Interviewer: One phenylalanine stands out in a helix near the target's N terminus, just past a run of lysines and a pair of glutamates. The target is a YdeI/OmpD-associated family protein from Reinekea, possibly a single domain of it, and the binder is an antibody Fv, numbered sequentially along each chain.

The target sequence is MKKKITTIEEYFTIGCGRCEKGSTPDCKVHTWAQELAMLRQIALSAGLVEELKWSQPCYTYQGTNIVIVSAFKQHAIMTFFKGSLLKDPENILHKPGPNSESGRVAKFTSVDDIKKYKNVLAGYIQEGIELVRAGKKVEKNTEKYVMPEELLVALESDPEFFEAFEQLTPGRQRSYFLHVSSAKQSKTRSTRALKIKPKVISGLGFNEYQKG

The starting binder is VH: DVQLQESGPSLVKPSQTLSLTCSVTGDSVTSNAYSWIRKFPGNRLEYMGYVAYDGGTYYNPSLKSRISITRDTSKNQYYLDLNSVTTEDTATYYCANFGLDYWGQGTLVTVSA VL: DIVLTQSPATLSVTPGNSVSLSCRASQSLVDMLHWYQQKSHESPRLLIKYATKLDSGIPSRFSGSGSGTDFTLSINSVETEDFGMYFCQQALNWLRTFGGGTKLEIK

The predicted pose of the binder on its target:
């Protein structure tokens, strides 16, 4: 098991502490180092506070999560926690999965793409800040369950896990939303999000078991 | 505060193995990644490699299979072995953490017949 | 490998004057460039990280600027304790590389 990183500097130099290749030269953080540095610069220039959350660089305004910067095998990502409330006139935000009610992701594979959208991303971050100032939240739909932030982060950092989760029926997905979100502390939600992977890979809902 | 201290011979003959020890205090060698760096005459610095949290090792390709970094967690030490040295390996050798914000004092190793 | 070229190789200055040291990278680092000082008989000391961020405990007469491929370390009103070697170091990947150094010496 990989050691959990404890500083932002570790993330950008050693790699994420959440995957098998974390702390190695093969970590996805190194593949997208220039792109990640630029996304980081955009978030910091917007006046956000940089915090390490879930072993990833998270950028907050007055304690509220605004964006996370992360790397996948195929791209560098900026994830907007209140993404569903953003207008997105440039149409660069995508749902990270079909059941994502709040989070939205911008994906990049080059420095030039990030440069092209630098002012757009800064504007989206400012829009997110204004949503916090106005007290706006993504309301929980009593007929639907919202994916917990900790589960979203776990799925986006692990393509095999994410693909398996997307193959689950809506009812099975809901069982994991309930299990993860019912924990009062973010640390516990994060632990639960990581522990469910084997059962998700098996195609089971949280309360199901393989027949012996 | 992390402190690092290099120790080992100051003179090594060509074709022998250069062996150095770094003693770490204020942190565990399993709590961070730890590096070796050398500075040649003429002030050229070269990053040699590191040992990660889990004991995995990663080396500068320029050193190929000549380099080995190991550790002893019970002594809180890690080690450099550089095989088949030549006079071109004469340098001041430093241990440091992965982030390169804590360095040992350095030890000059001369490779000479 | 990412090559860092520092200039000048040697810079002579009278204490009290200000200086600037240059580091140029062979490819864009964005801001992943650090500066180190090494005085005679000492180990390297981190001064500036991420091109512009002063490390804890470093005097405010030191500052860094630049991004991409061109970076500058500035020392406002050089003090006698500042003489020694200055190195830039890229941190874009795990296999860090260093510039050749600038020697700051008394005029």
């Amino acid at each position: 098991m990989k050691k959990k990183i404890t500083t932002i500097e570790e993330y950008f130099t050693i790699g994420c502490g959440r995957c098998e290749k974390g702390s190695t030269p093969d970590c996805k953080v190194h593949t997208w180092a220039q792109e990640l540095a630029m996304l980081r610069q955009i978030a910091l220039s917007a006046g956000l506070v940089e915090e390490l959350k879930w072993s990833q660089p998270c950028y907050t305004y007055q304690g509220t999560n605004i964006v996370i910067v992360s790397a996948f095998k195929q791209h560098a990502i900026m994830t907007f926690f209140k993404g569903s409330l953003l207008k997105d006139p440039e149409n660069i935000l995508h749902k990270p999965g079909p059941n994502s009610e709040s989070g939205r992701v911008a994906k990049f594979t080059s420095v030039d793409d990030i440069k092209k959208y630098k002012n757009v991303l800064a504007g989206y971050i400012q829009e997110g800040i204004e949503l916090v100032r106005a007290g706006k939240k993504v309301e929980k739909n009593t007929e639907k369950y919202v994916m917990p932030e900790e589960l979203l982060v776990a799925l986006e950092s692990d393509p095999e896990f994410f693909e398996a989760f997307e193959q689950l029926t809506p009812g099975r997905q809901r069982s994991y939303f309930l299990h993860v979100s019912s924990a009062k502390q973010s640390k516990t939600r994060s632990t639960r999000a990581l522990k469910i992977k084997p059962k998700v890979i098996s195609g089971l809902g949280f309360n199901e078991y393989q027949k012996g | 505060d992390v402190q690092l201290q290099e120790s080992g011979p100051s003179l090594v003959k060509p074709s022998q193995t250069l062996s150095l020890t770094c003693s770490v205090t204020g942190d565990s060698v399993t709590s961070n990644a730890y590096s070796w760096i050398r500075k040649f005459p003429g002030n050229r610095l070269e990053y040699m490699g590191y040992v990660a949290y889990d004991g995995g090792t990663y080396y500068n390709p320029s050193l190929k299979s000549r380099i080995s970094i190991t550790r002893d967690t019970s002594k809180n030490q890690y080690y450099l072995d550089l095989n088949s040295v030549t006079t071109e390996d004469t340098a001041t050798y430093y241990c440091a953490n992965f982030g390169l914000d804590y360095w040992g004092q350095g030890t000059l190793v001369t490779v000479s017949a | 490998d990412i090559v860092l070229t520092q200039s000048p190789a040697t810079l002579s200055v009278t204490p009290g004057n200000s200086v600037s040291l240059s580091c140029r990278a062979s490819q864009s680092l964005v801001d992943m460039l650090h500066w180190y000082q090494q005085k005679s008989h000492e180990s390297p000391r981190l001064l500036i990280k991420y091109a512009t961020k002063l490390d804890s405990g470093i005097p405010s007469r030191f500052s860094g600027s630049g991004s991409g491929t061109d970076f500058t370390l500035s020392i406002n009103s050089v003090e006698t304790e500042d003489f020694g070697m200055y190195f830039c170091q890229q941190a874009l990947n795990w296999l860090r590389t260093f510039g050749g150094g600038t020697k700051l010496e008394i005029k």

What kind of evidence do we have?

Designer: All structures and binding outcomes here are computational estimates, and none has been measured.

Interviewer: If the first step makes heavy D54N, light Y50F and light L92T, is the predicted binder stronger or weaker?

Designer: Weaker. The edits remove a charge in CDR-H2, remove a hydroxyl in CDR-L2 and make CDR-L3 more polar. Neither the start nor this variant has a reliable placement on the target, so contacts cannot explain the drop. The start remains the running best.

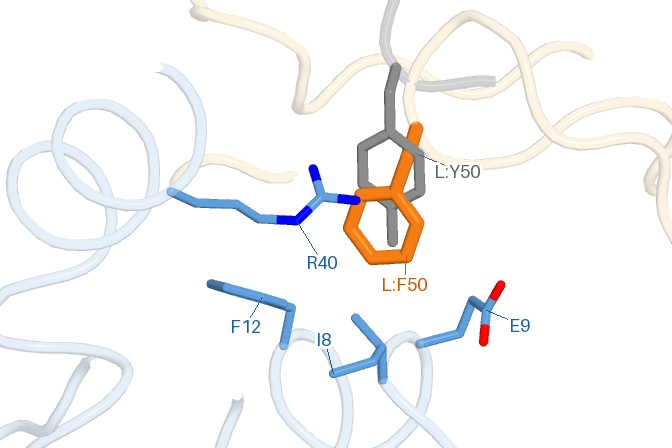
Light Y50F near target Ile8, Glu9, Phe12 and Arg40, with the old side chain gray, the new one orange and target residues blue. In every panel, a dashed line is a polar contact in that particular model; only those that persist from model to model count as bonds in the text.

Interviewer: Does the variant with heavy A52N, heavy F98L and light V30M lose or gain affinity relative to the running best?

Designer: It is predicted to lose affinity. CDR-H2 gains an amide, CDR-H3 gives up an aromatic ring and CDR-L1 gets a longer hydrophobic side chain. The pose stays uncertain, and no single edit can be blamed.

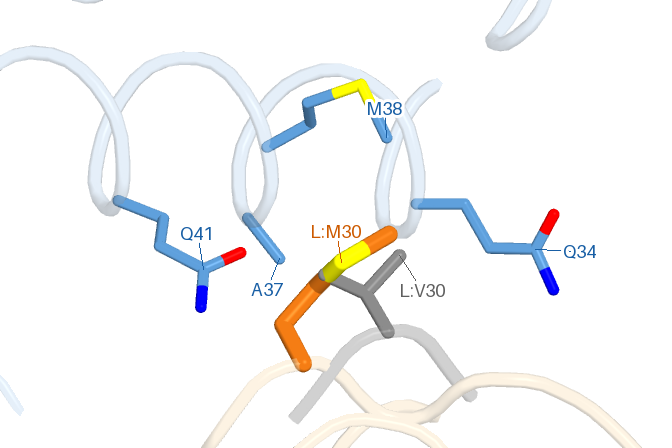
Light V30M near target Gln34, Ala37, Met38 and Gln41.

Interviewer: What consequence do heavy S31D, light V30N and light L92S have for binding?

Designer: Modelled binding becomes weaker. CDR-H1 gains an acid, and two hydrophobic light-chain residues turn polar. Polar groups need partners to repay the cost of shedding water, but there is no dependable pose in which to look for them.

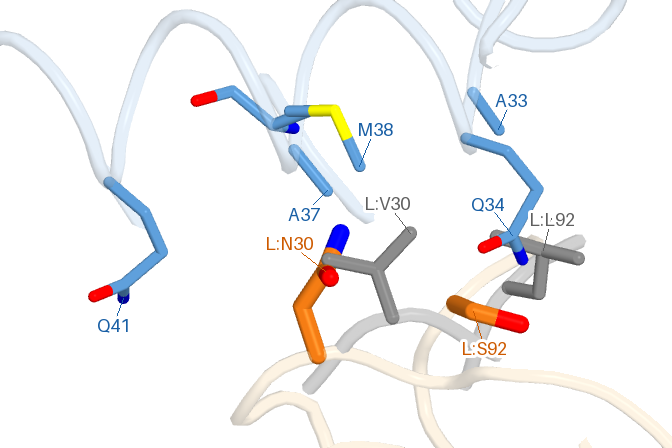
Light V30N and L92S near target Ala33, Gln34, Ala37, Met38 and Gln41.

Interviewer: Do heavy Y53M and Y58H do anything to binding at all?

Designer: Yes, they are expected to weaken it. Two CDR-H2 tyrosines give way to a flexible chain and a smaller ring. Tyrosine can both pack and hydrogen bond, though whether that matters in this unsettled complex is unclear.

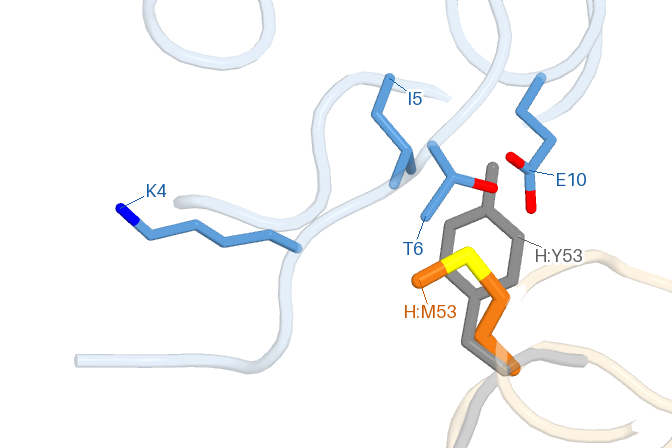
Heavy Y53M near target Lys4, Ile5, Thr6 and Glu10, with the old binder laid onto the new pose.

Interviewer: With heavy A33G, light S28T and light Y50R, would you call the result stronger or weaker?

Designer: Weaker, by prediction. Glycine can loosen CDR-H1, threonine adds a methyl to CDR-L1, and arginine puts a positive charge where CDR-L2 has a ring. No trustworthy contacts emerge to show a cause.

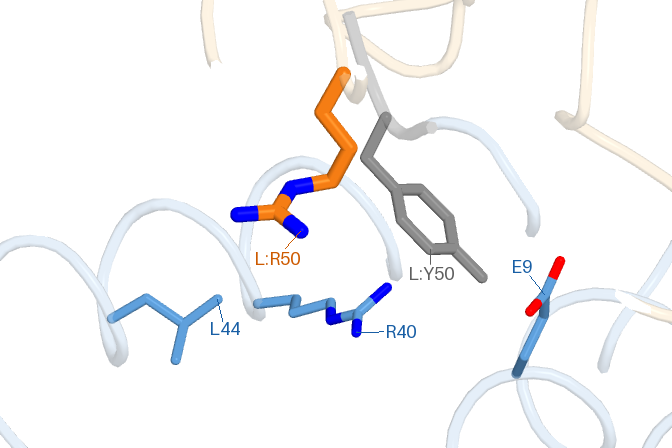
Light Y50R near target Glu9, Arg40 and Leu44.

Interviewer: Is affinity gained or lost with heavy Y50R and Y58P?

Designer: Computed affinity is lost. Both edits remove tyrosines flanking the CDR-H2 turn, and proline also takes away a backbone hydrogen-bond donor. That might disturb the loop, but the binder's position is too uncertain to tell.

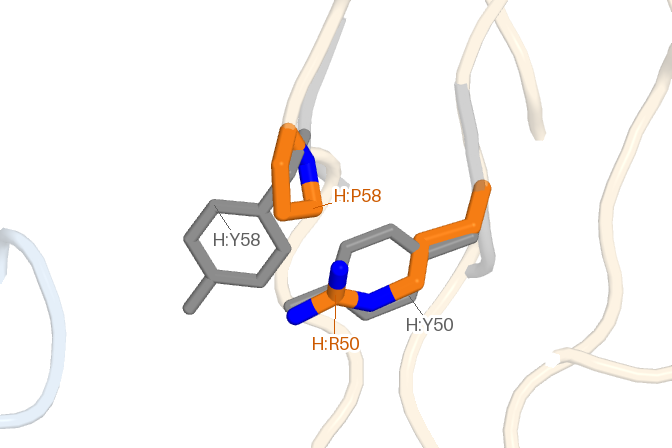
Heavy Y50R and Y58P, with the old binder laid onto the new pose and no target residue close enough to draw.

Interviewer: What follows for binding from heavy A52Q and light D31Y?

Designer: Predicted binding weakens. CDR-H2 takes a longer polar side chain, and CDR-L1 trades an acid for a bulky ring. Again the model finds no convincing arrangement, so the reason stays open.

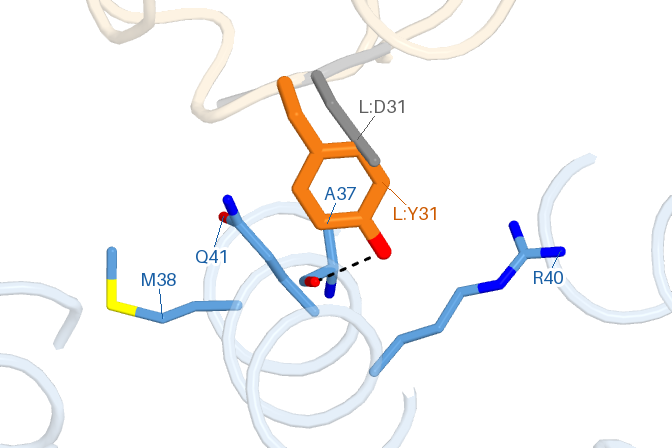
Light D31Y near target Ala37, Met38, Arg40 and Gln41.

Interviewer: Do heavy A33V, Y50I and Y53F make any difference?

Designer: Yes, they weaken binding in the prediction. All three make CDR-H1 or CDR-H2 more hydrophobic, yet the added greasiness yields no clear docking. The start is still the running best.

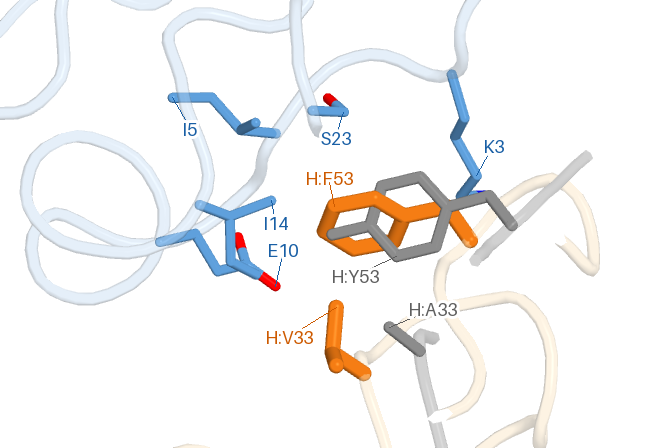
Heavy Y53F and A33V near target Lys3, Ile5, Glu10, Ile14 and Ser23.

Interviewer: If light S28E and W94Q are made, is the binder stronger or weaker?

Designer: Far stronger, as modelled, and a credible pose appears. In CDR-L1, light Glu28 lies against target Gln34, hydrogen bonds to it through its own backbone and forms a salt bridge with target Lys115. In CDR-L3, light Gln94 rests on target His30. Perhaps the slimmer, polar glutamine fits where tryptophan cannot, but this step does not separate the two edits. Both enter the new running best.

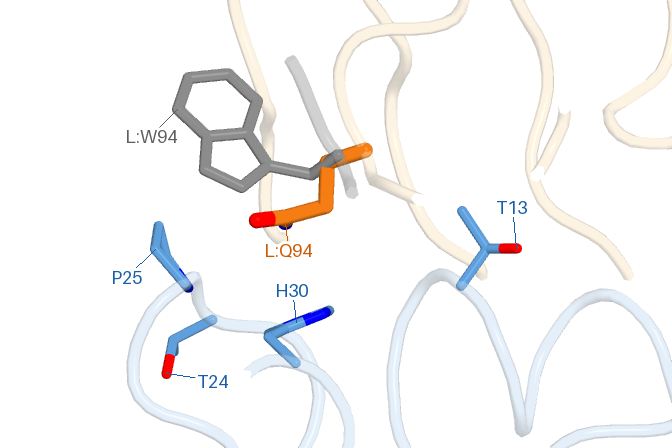
Light W94Q near target Thr13, Thr24, Pro25 and His30.

Interviewer: Does the variant with heavy Y53K, heavy D54E and light R96K lose or gain affinity?

Designer: It loses a great deal of predicted affinity, and the pose becomes unreliable. In the running best, heavy Tyr53 lies across target Lys3, Lys4, Ile5 and Ile14, heavy Asp54 hydrogen bonds to target Ser23, and light Arg96 in CDR-L3 grazes target Thr13. Changing two neighboring CDR-H2 contacts at once may unseat the loop, though the blame cannot be divided. None of the edits is kept.

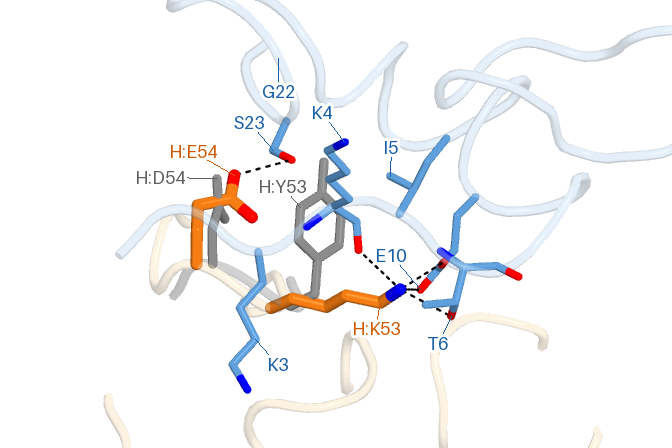
Heavy Y53K and D54E near target Lys3, Lys4, Ile5, Thr6, Glu10, Gly22 and Ser23.

Interviewer: What consequence do heavy N32S, Y34W and D54E have?

Designer: Little, since computed binding is about the same. In CDR-H1, heavy Asn32 only brushes target Thr6, Thr7 and Glu10, whereas serine hydrogen bonds to Glu10. Neither ring at heavy 34 makes a lasting contact. The longer heavy Glu54 gives up target Ser23 and leans on target Lys3.

Elsewhere, light Arg96 gains a salt bridge with target Glu9, while heavy Tyr53 leaves target Ile5 and light Ala91 loses its backbone hydrogen bond to target Thr13. Gains and losses seem to cancel, and the running best stands.

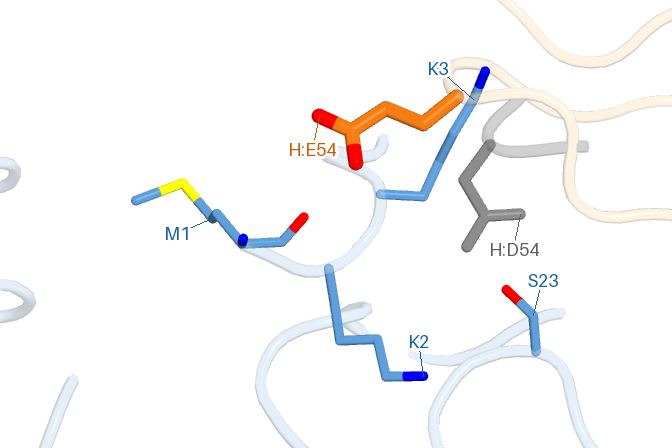
Heavy D54E near target Met1, Lys2, Lys3 and Ser23.

Interviewer: Do heavy F98L and light E28S do anything to binding?

Designer: Yes, they are predicted to strengthen it. In CDR-H3, heavy Leu98 covers the same helical patch as the phenylalanine: target Glu9, Glu10, Thr13 and Ile14. Light Ser28, the original residue, drops the packing on target Gln34 and the salt bridge to target Lys115, but keeps the backbone bond to Gln34. Light Arg96 now packs against target Thr13 and hydrogen bonds to it, while heavy Ala33 and light Ala91 lose backbone bonds to target Glu10 and Thr13, respectively.

Leucine may fit the helix more comfortably, although neither edit is isolated. The pose survives without light Glu28, which hints that W94Q matters more in the earlier pair. This is the new running best.

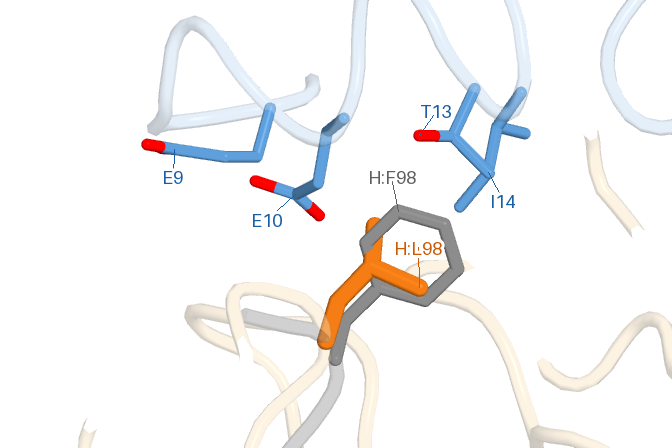
Heavy F98L near target Glu9, Glu10, Thr13 and Ile14.

Interviewer: With heavy A52D and D54E, would you expect a stronger or weaker binder?

Designer: A far weaker one is predicted. Heavy Ala52 packs against target Ile14, and the aspartate trades that for a hydrogen bond to target Ser23. Heavy 54, previously Ser23's partner, bonds as glutamate to the backbone of target Lys3, and heavy Tyr53 loses touch with target Lys4. Lost packing may contribute, but these modest shifts do not explain so large a fall. Both edits are dropped.

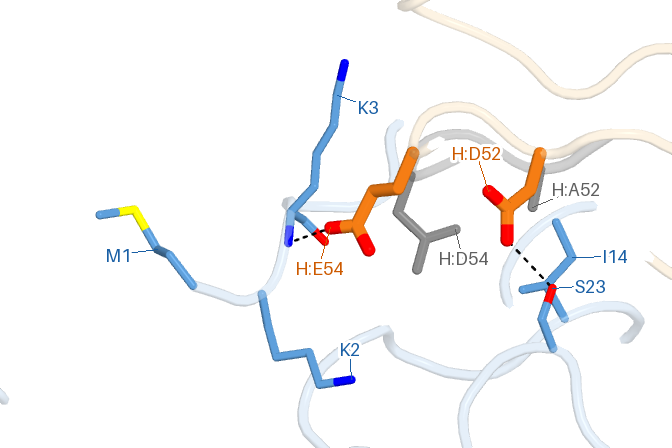
Heavy D54E and A52D near target Met1, Lys2, Lys3, Ile14 and Ser23.

Interviewer: Relative to the running best, do heavy A52D, heavy Y53K and light R96K lose or gain affinity?

Designer: They gain predicted affinity. Heavy Asp52 again swaps target Ile14 for Ser23. Heavy Lys53 gives up the tyrosine's packing on target Lys4, Ile5 and Ile14 but stays against Lys3. It hydrogen bonds to target Thr6 and the Lys4 backbone, and forms a salt bridge with target Glu10. Light Lys96 keeps the hydrogen bond to target Thr13 without the arginine's packing.

Nearby, heavy Asp54 settles against target Lys2, and both it and the backbone of heavy Thr30 hydrogen bond to target Lys3. Heavy Ser31 loses its backbone bond to target Thr6, and heavy Leu98 leaves target Glu9.

Each of these edits also appears in a much poorer variant containing heavy D54E. I infer that this polar network works as a set and prefers the shorter acid at heavy 54, although glutamate is tolerated in the variant that retains heavy Ala52 and Tyr53. All three edits join the running best.

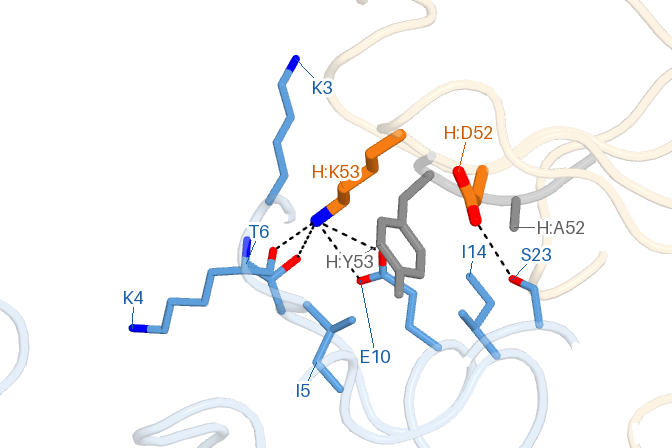
Heavy Y53K and A52D near target Lys3, Lys4, Ile5, Thr6, Glu10, Ile14 and Ser23.

Interviewer: What do heavy Y58N and G99K mean for binding?

Designer: Modelled binding becomes far weaker. Heavy 58 has no stable target contact as either residue. In CDR-H3, heavy Gly99 just skims target Glu9, and lysine presses against it without forming a salt bridge. Three contacts vanish: heavy Lys53 with target Thr6, light Tyr50 with target Ile8, and light Gln94 with the target Thr13 backbone. The added bulk may shift both chains, though Y58N could act indirectly. Neither edit is kept.

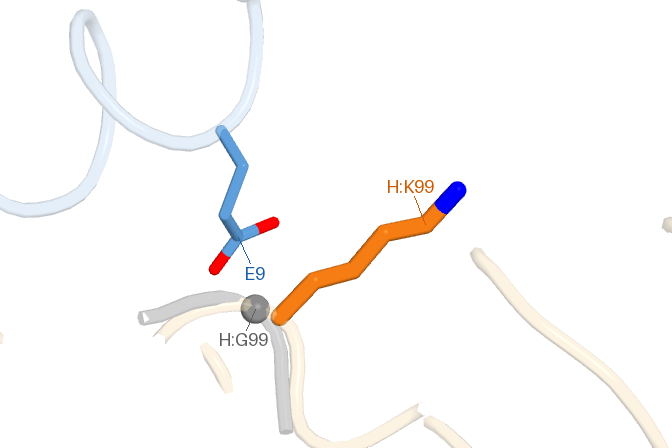
Heavy G99K near target Glu9.

Interviewer: Which design is best overall?

Designer: The one differing from the start by heavy A52D, Y53K and F98L and light W94Q and R96K. It has a confidently modelled interface and far stronger predicted binding than the start.

Its sequence is VH: DVQLQESGPSLVKPSQTLSLTCSVTGDSVTSNAYSWIRKFPGNRLEYMGYVDKDGGTYYNPSLKSRISITRDTSKNQYYLDLNSVTTEDTATYYCANLGLDYWGQGTLVTVSA VL: DIVLTQSPATLSVTPGNSVSLSCRASQSLVDMLHWYQQKSHESPRLLIKYATKLDSGIPSRFSGSGSGTDFTLSINSVETEDFGMYFCQQALNQLKTFGGGTKLEIK

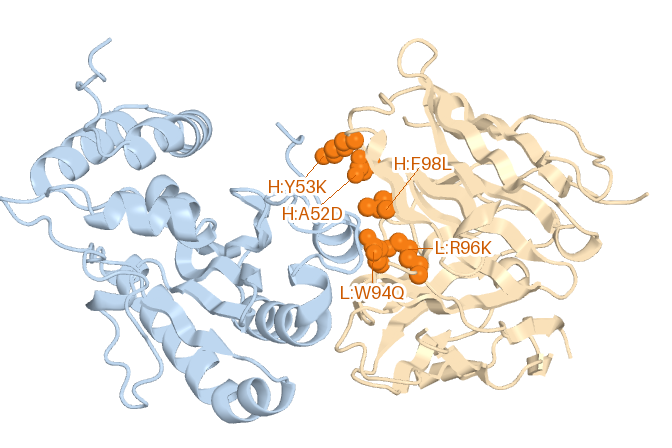
The whole final complex, with the target pale blue, the binder pale orange and side chains that differ from the start as orange spheres.

Interviewer: So what does this target want from a binder?

Designer: The predictions favor a polar CDR-H2 beside the target's lysine-rich N terminus: heavy Asp52 for target Ser23, heavy Lys53 for target Thr6 and Glu10, and heavy Asp54 along target Lys2 and Lys3. Target Thr13 and Ile14 take hydrophobic cover from heavy Tyr50 and Leu98. Light Gln94 and Lys96 supply hydrogen bonds to Thr13, with Gln94 also resting on target His30.

The light chain spans the two helices with residues retained from the start. Light Met32 covers target Phe12 and Ala37, light Val30 meets target Ala37, Met38 and Gln41, and light Leu92 meets target Ala33 and Gln34. Light Asp31 pairs with target Arg40, and light Tyr50 packs on target Ile8 and Arg40 while hydrogen bonding to Glu9. Light 28 appears to need only its backbone.

The predictions argue against tryptophan at light 94, bulk at heavy 99, and glutamate at heavy 54 when heavy 52 or 53 is also charged. Each caution comes from combined edits, so it applies most firmly in those settings.